Shaping a nanobody against ClpS

A lone histidine sits among acidic, basic and hydrophobic side chains on a helical face of ClpS, the bacterial adapter protein of the ATP-dependent Clp protease. ClpS is the target here, and the binder is a 114-residue nanobody. Every structure is a model, and every effect on binding is predicted from those models rather than measured.

Target sequence: MPDDTPTQRQEDDTEFESELPTVVAPKVALVFHDDPETPADFVLHLLERFCGQDETRAREIVRRLADKGQAVAGEFNQAVGRIKLGQVQEAARGKYPFRATLEPLD

Starting nanobody: DVQLQESGGGLVQAGGSLRLSCAASGSVTFGYISGWWRQAPGKEREFVARINFFGDTELADSVKGRFTISIDSAENTLALQMNRLKPEDTAVYYCFARSVDDYWGQGTQVTVSS

Folding the sequences together gives this model.
Amino acid sequence: MPDDTPTQRQEDDTEFESELPTVVAPKVALVFHDDPETPADFVLHLLERFCGQDETRAREIVRRLADKGQAVAGEFNQAVGRIKLGQVQEAARGKYPFRATLEPLD
Amino acid sequence: DVQLQESGGGLVQAGGSLRLSCAASGSVTFGYISGWWRQAPGKEREFVARINFFGDTELADSVKGRFTISIDSAENTLALQMNRLKPEDTAVYYCFARSVDDYWGQGTQVTVSS
């Protein structure tokens, strides 16, 4: 069967908001870390719901997470990154040992 | 071999109902994005219904109010309840599951006669 599944998300590539003026707010990477208990399907939902990733990008990120042990889930200014970190941690709280961190970009 | 298998297709009179079922096997689940697509002769495959992990559903305008999609996680099955069927619903119906990879069923024929 050919792959005619629609691609509908237009919210990818948040890394390139270059059409806005570059201002003082530092950029951070939200980094997801692999573990043996958190299901991949849950991580896919976190990426779409909180990190602005479309289905294609989310699947690429999950593959990288499994292959390398960690993957960048998104890049944000520091204030937004803190919000996103809190959101994904809260979604996993009490369910999975899922871990995410904020790392400086430079 | 077969990771998604549809059942429940067949011939039905207009106004009738059918329930399609899709069983997943192996490592395949309906844990991310799952749905039904259909293809009538000479037409492109078109979206019918989709459901995600949280139970949010989306239906094509042409089937809203008539079709209902659901997942039975305990049985690892996806269902499409089709009510008030019309001749234009005649098509091959395909089960679809997306996780890290995409999976399609072989398709089941639904034929609605007047």
């Amino acid at each position: 069967m050919p792959d005619d599944t629609p691609t509908q998300r237009q919210e990818d590539d948040t890394e390139f908001e270059s059409e806005l003026p570059t201002v003082v707010a530092p950029k951070v990477a939200l980094v997801f870390h692999d573990d043996p208990e958190t299901p991949a399907d849950f991580v896919l939902h976190l990426l779409e719901r909180f990190c602005g990733q479309d289905e294609t990008r989310a699947r690429e990120i999950v593959r990288r997470l499994a292959d390398k042990g960690q993957a960048v889930a998104g890049e944000f200014n520091q204030a937004v990154g803190r919000i996103k970190l809190g959101q994904v941690q809260e979604a996993a709280r009490g369910k999975y040992p899922f871990r995410a961190t904020l790392e400086p970009l430079d | 071999d077969v990771q998604l298998q549809e059942s429940g297709g067949g011939l039905v009179q207009a106004g009738g109902s059918l329930r399609l079922s899709c069983a997943a096997s192996g490592s395949v689940t309906f844990g991310y994005i799952s749905g039904w697509w259909r293809q009538a002769p000479g037409k492109e495959r078109e979206f019918v219904a989709r459901i995600n992990f949280f139970g949010d559903t989306e239906l094509a305008d042409s089937v809203k109010g008539r079709f209902t999609i659901s997942i039975d996680s305990a049985e690892n099955t996806l269902a499409l309840q089709m009510n008030r069927l019309k001749p234009e619903d005649t098509a091959v119906y395909y089960c679809f599951a997306r996780s890290v990879d995409d999976y399609w069923g072989q398709g089941t024929q639904v034929t609605v006669s007047s």

Numbering runs sequentially along each chain, not by an antibody scheme. Residues belong to the nanobody unless marked as the target's. Each variant is made from the baseline, the best design so far, and compared with it.

The first variant, Y32M/F54L, replaces aromatic rings in the CDR1 and CDR2 loops with nonaromatic hydrophobic side chains. The starting design has no reliable placement on ClpS, so the old contacts are unknown. Predicted recognition of the target is poorer. The variant cannot be placed reliably either, leaving no contacts to explain why.

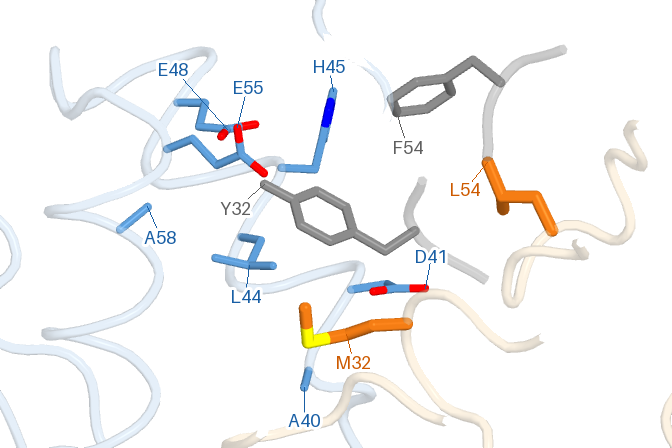
Y32M/F54L near target L44, H45 and E48, with old side chains gray, new ones orange and target residues blue. Dashes in these pictures mark polar contacts in a single prediction; only those that persist from model to model count as bonds in the text.

F54G removes the CDR2 side chain altogether, again from the unplaced start. Against the target, this variant is predicted to perform better, and it becomes the baseline. A defined pose appears, with G54 grazing target H45 and R49. Since glycine offers so little contact, the gain probably comes from shedding bulk or freeing the backbone.

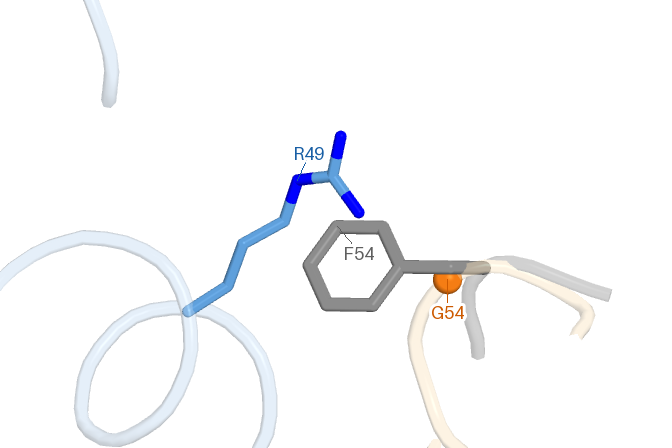
F54G beside target R49.

G31F/D102N alters a glycine that brushes target D41 and H45, and a CDR3 aspartate that forms a salt bridge with target R59. The pair seems to hurt predicted binding badly. No dependable pose remains. Crowding at 31 or the lost charge at 102 could each be responsible.

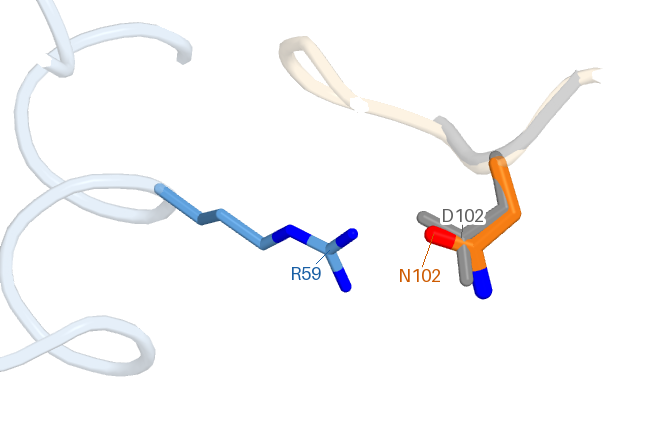
D102N beside target R59.

D101E lengthens an acid that lightly touches target R59 and R63. Modelled recognition is far poorer, and the placement becomes uncertain. The old contacts do not explain so large a response to one extra methylene in this baseline.

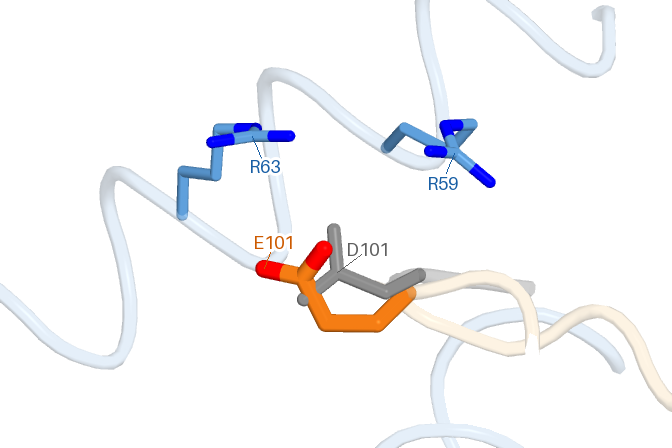
D101E with target R59 and R63.

In T29E/Y32H, the threonine rests on target P39 and hydrogen-bonds to target D41. The tyrosine lies across target D41, L44, H45 and E48, hydrogen-bonding to the last. The variant is predicted to perform far worse than the baseline and has no settled pose. Glutamate may be repelled by target D41, while histidine may fall short of the tyrosine's partners.

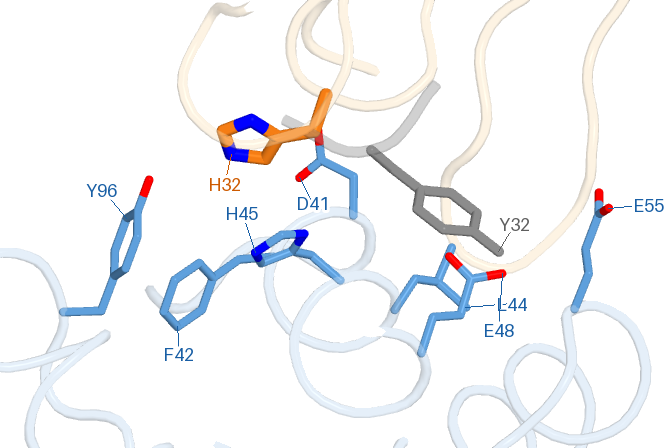
Y32H among target D41, L44, H45 and E48.

G31S/V100S puts serine at the glycine near target D41 and H45, and at a valine that nestles against target V62 and R63 and makes a backbone hydrogen bond to target R59. These swaps seem to hurt computed binding severely, and the pose is no longer clear. Serine may be too polar to replace the valine, or too large for position 31.

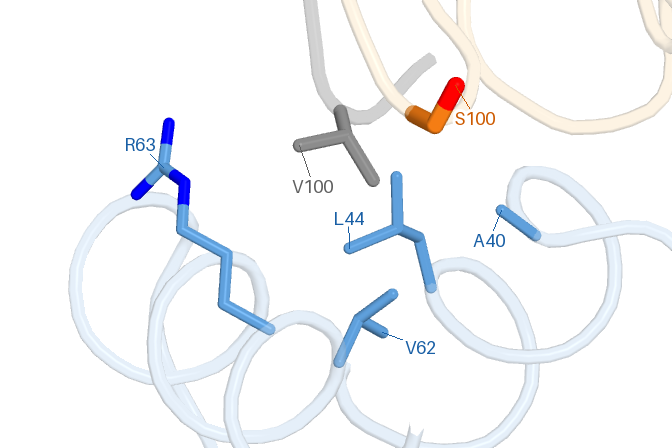
V100S near target V62 and R63.

V100W alone enlarges the valine lying against target V62 and R63. Predicted recognition is much poorer, with no trustworthy placement. Tryptophan is also hydrophobic, so the likely problem is size: this spot seems to suit a compact side chain.

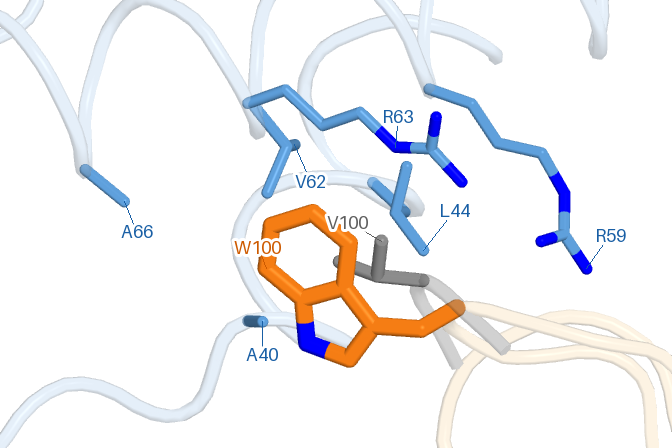
V100W with target R59, V62 and R63.

S27A/G31R changes two light contacts, the serine's with target P39 and D41 and the glycine's with target D41 and H45. The variant is expected to perform far below the baseline, and its pose is unresolved. Arginine could in principle pair with target D41 but may lack room, although the swap at 27 cannot be ruled out.

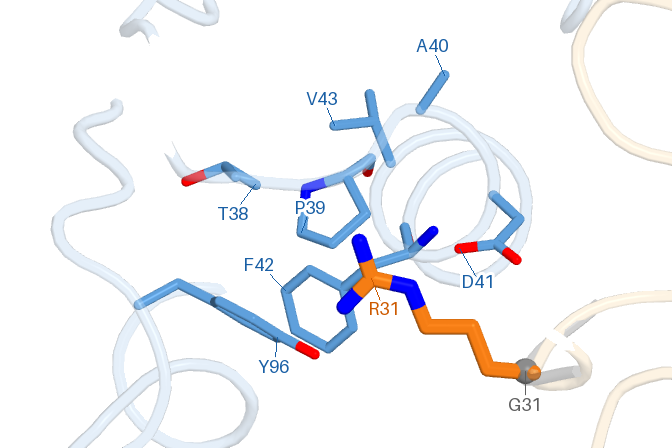
G31R near target P39, A40 and D41.

F53W/S99I replaces a ring resting on target H45, E48 and R49, and a serine that skims target A40, D41, L44 and R59. The pair seems to help predicted binding, and both swaps join the baseline. W53 covers target H45 and R49, while I99 presses on target D41 and makes a backbone hydrogen bond to target R59.

The CDR1 contacts shift too. G31 gains a backbone hydrogen bond to target H45, and Y32 reaches target E55 and R59. T29 leaves target P39, and both T29 and F30 lose backbone bonds to target D41. The nanobody may be seated better overall, but neither swap can be credited alone.

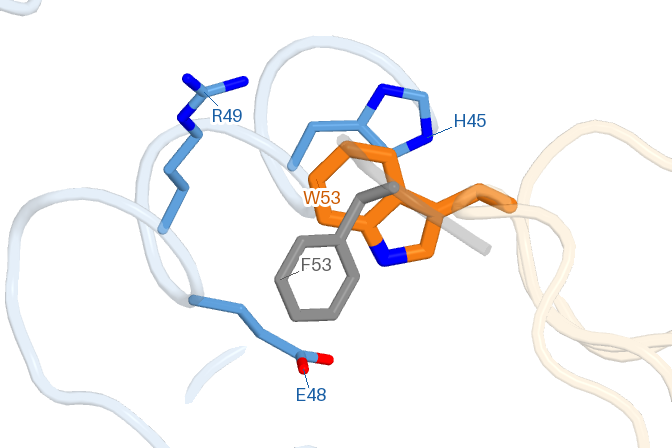
F53W with target H45, E48 and R49.

W53V/R98Q shrinks the ring on target H45 and R49, and neutralizes an arginine that forms a salt bridge with target E55 while lying against the like-charged target R59. Computed recognition is far poorer, and no firm pose emerges. Any relief from repulsion is apparently outweighed by losing the bridge, the aromatic surface or both.

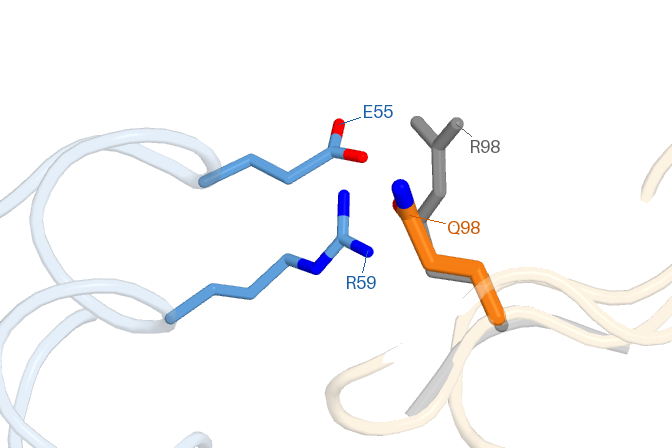
R98Q with target E55 and R59.

Y32F/I33K edits the tyrosine, now spanning target L44, E48, E55 and R59, and an isoleucine resting on target E55. The variant is predicted to fare much worse than the baseline and cannot be placed with confidence. Phenylalanine lacks the hydroxyl that presumably bonds to target E48, and lysine may fit poorly despite the nearby acid.

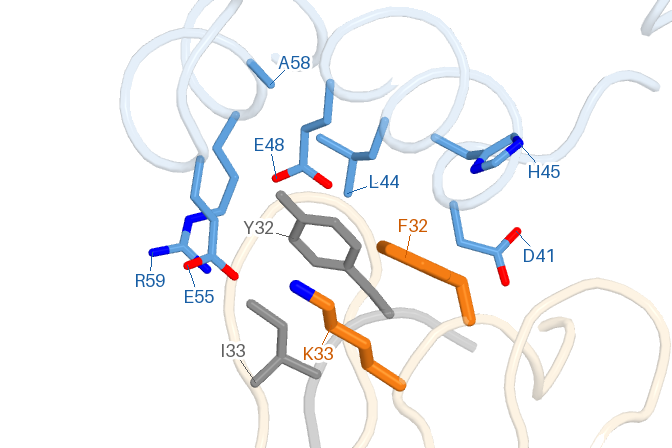
Y32F/I33K among target L44, E48, E55 and R59.

T29S/N52R trims the threonine hydrogen-bonded to target D41 and replaces an asparagine with no consistent target contact. The swaps seem to help modelled binding and are carried forward. S29 keeps the hydrogen bond, and R52 forms salt bridges with target E48 and E55. Elsewhere, W53 meets target E48, and D101 bridges to target R63. The added charge pairs are a plausible reason, though the swaps are not tested separately.

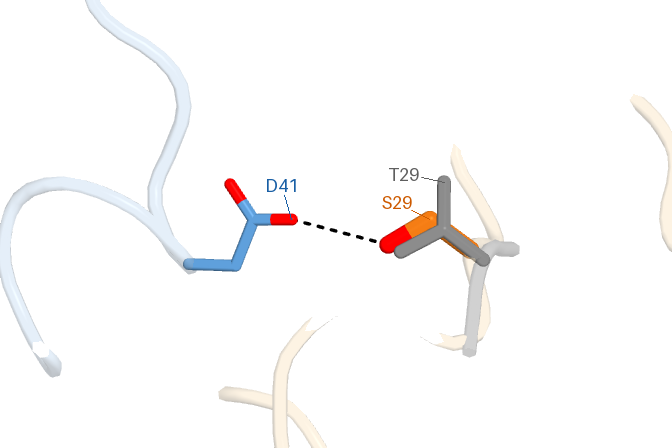
T29S beside target D41.

G54D/D101E puts an acid at a glycine that now has no steady contact, and lengthens the aspartate paired with target R63. Predicted recognition is better, making this the baseline. E101 keeps that bridge and D54 finds no regular partner, while R52 loses target E55 and W53 loses target E48. These contacts do not explain the gain. D101E alone was very costly earlier, so its effect may depend on the intervening swaps or on G54D.

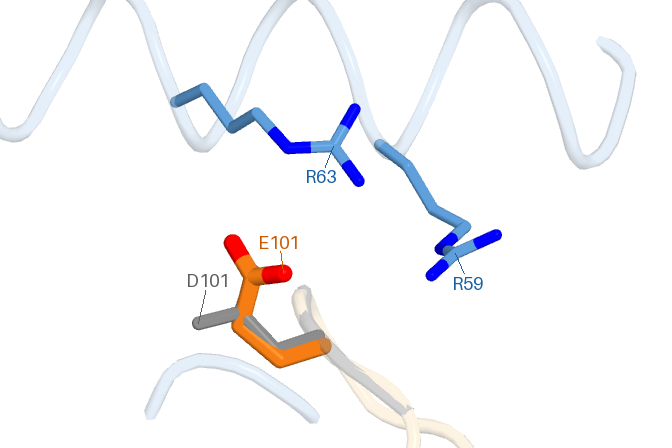
D101E beside target R59 and R63.

S29K/I99Y enlarges two neighbors of target D41, the serine that hydrogen-bonds to it and the isoleucine that leans on it. The variant's computed performance is far worse than the baseline's, with no convincing pose. Lysine complements the acid's charge, so excess bulk at either position is the likelier cause.

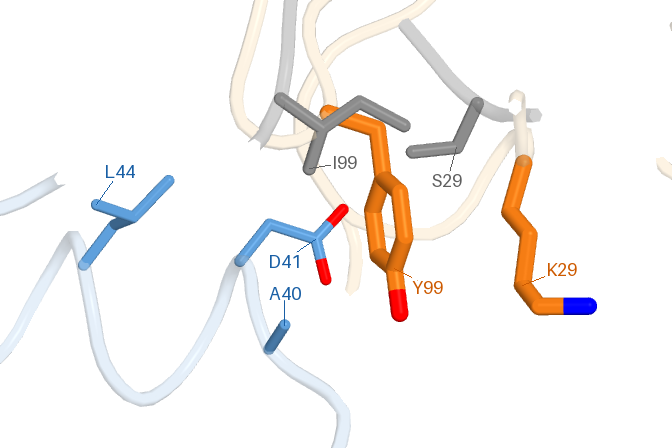
S29K/I99Y near target A40, D41 and L44.

I99S/E101D restores two starting residues, replacing the isoleucine against target D41 and the glutamate bridged to target R63. Together they seem not to matter for predicted binding, and the baseline stays. S99 hydrogen-bonds to target D41 and keeps the backbone bond to target R59, while D101 only brushes target R59 and R63. The new hydrogen bond may offset the lost packing and bridge.

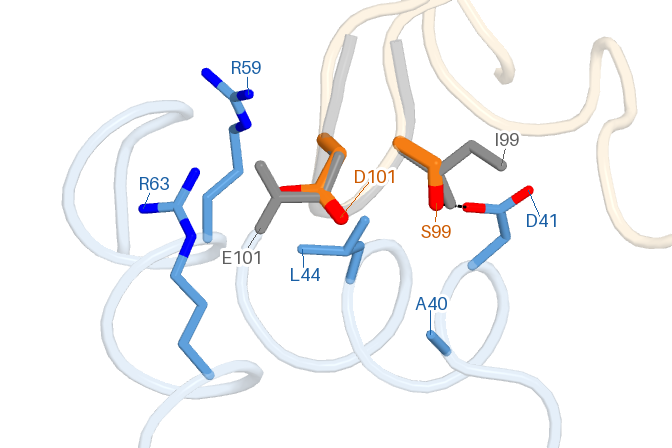
I99S/E101D with target D41, R59 and R63.

G31D adds an acid to the glycine whose backbone bonds to target H45. Modelled recognition is poorer. That bond survives, but D31 now presses against target D41, and the two negative charges probably repel.

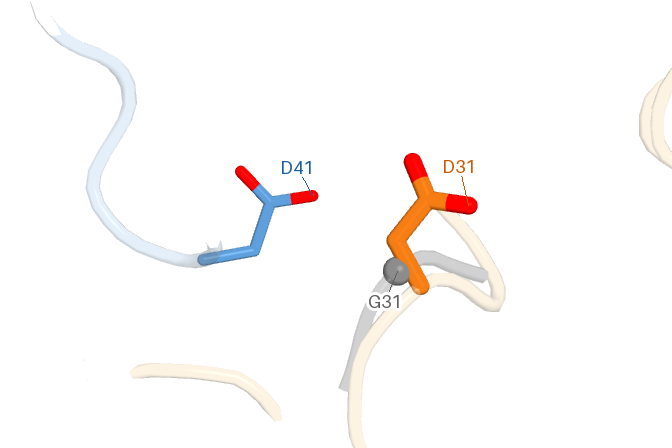
G31D beside target D41.

V100P/D102G replaces the valine, which sits against target V62 and R63 with backbone bonds to target R59 and R63, and the aspartate paired with target R59. The variant is predicted to perform far worse than the baseline, and its placement is unreliable. Proline restricts the loop and has no amide hydrogen to donate, while glycine cannot form the salt bridge. Either could undo the CDR3 contacts.

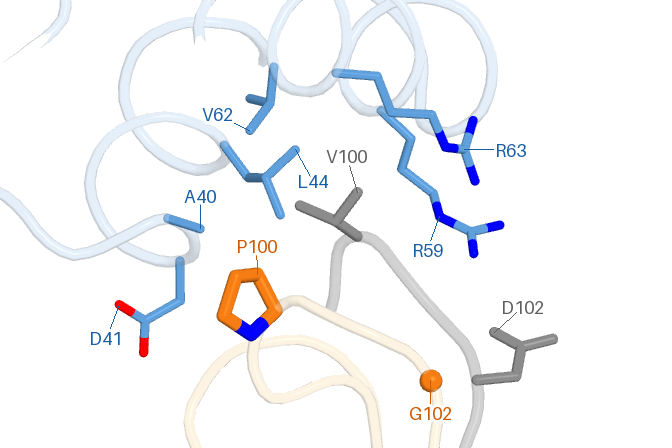
V100P/D102G with target R59, V62 and R63.

Y32T shortens the tyrosine that spans target L44, E48, E55 and R59. This single swap seems to hurt predicted binding greatly, leaving no clear pose. Threonine keeps a hydroxyl, which suggests that the ring's surface and its reach toward target E48 matter.

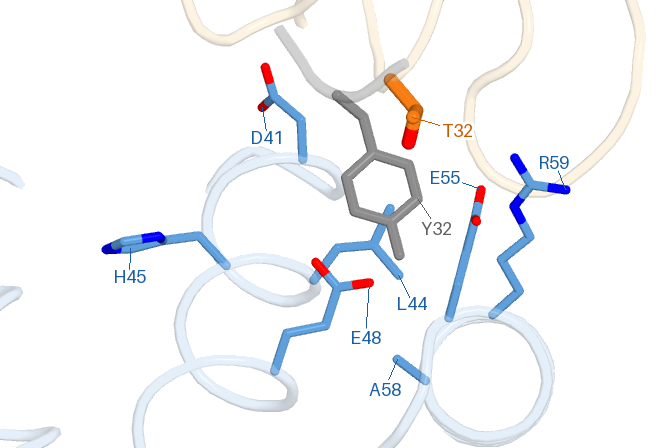
Y32T among target L44, E48, E55 and R59.

R98W replaces the arginine that bridges to target E55 and lies alongside target R59. Predicted recognition is far poorer. W98 only grazes target R59. Y32 loses its contact with target E55, I99 its packing against target D41, and E101 its bridge to target R63. R50 and R52 now pair with target E55, but apparently cannot make up for these wider losses.

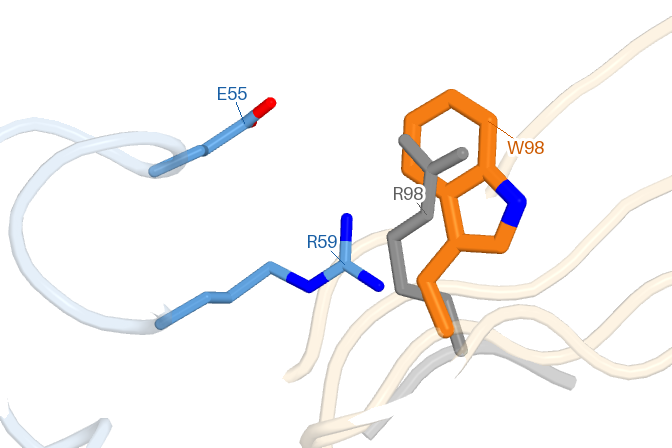
R98W with target E55 and R59.

The best design overall is the baseline reached with G54D/D101E. Relative to the start it carries T29S/N52R/F53W/F54D/S99I/D101E, is predicted to bind far better, and has a confidently modelled interface.

Final nanobody: DVQLQESGGGLVQAGGSLRLSCAASGSVSFGYISGWWRQAPGKEREFVARIRWDGDTELADSVKGRFTISIDSAENTLALQMNRLKPEDTAVYYCFARIVEDYWGQGTQVTVSS

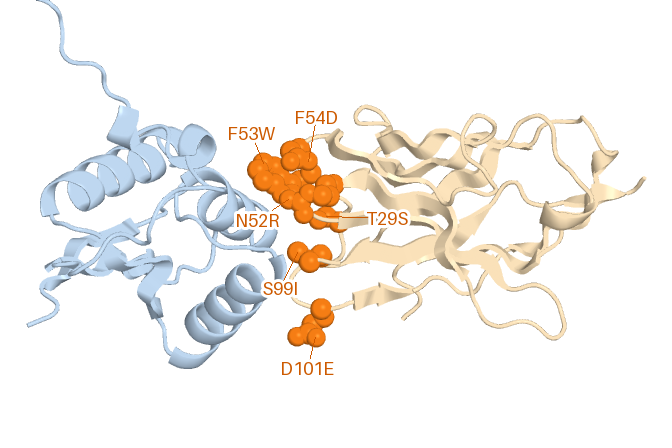
The final complex, with ClpS pale blue, the nanobody pale orange and side chains that differ from the start as orange spheres.

On this face of ClpS, the predictions favor aromatic packing flanked by matched charges. Single swaps give the clearest support to a tyrosine at 32, lying over target L44 and bonding to target E48, an arginine at 98 paired with target E55, and a compact valine at 100 against target V62 and R63. Combined swaps suggest a large aromatic at 53 over target H45 and R49, an arginine at 52 for target E48, and an acid at 102 for target R59. An acid at 101 can pair with target R63, though its preferred length seems to depend on context.

Around target D41, the models favor a small hydroxyl side chain at 29, glycine at 31, and isoleucine or serine at 99. They argue against acids or bulky side chains next to that aspartate, large hydrophobic groups at 54, and swaps likely to disturb the backbone hydrogen bonds from 99 and 100 to the target's arginines.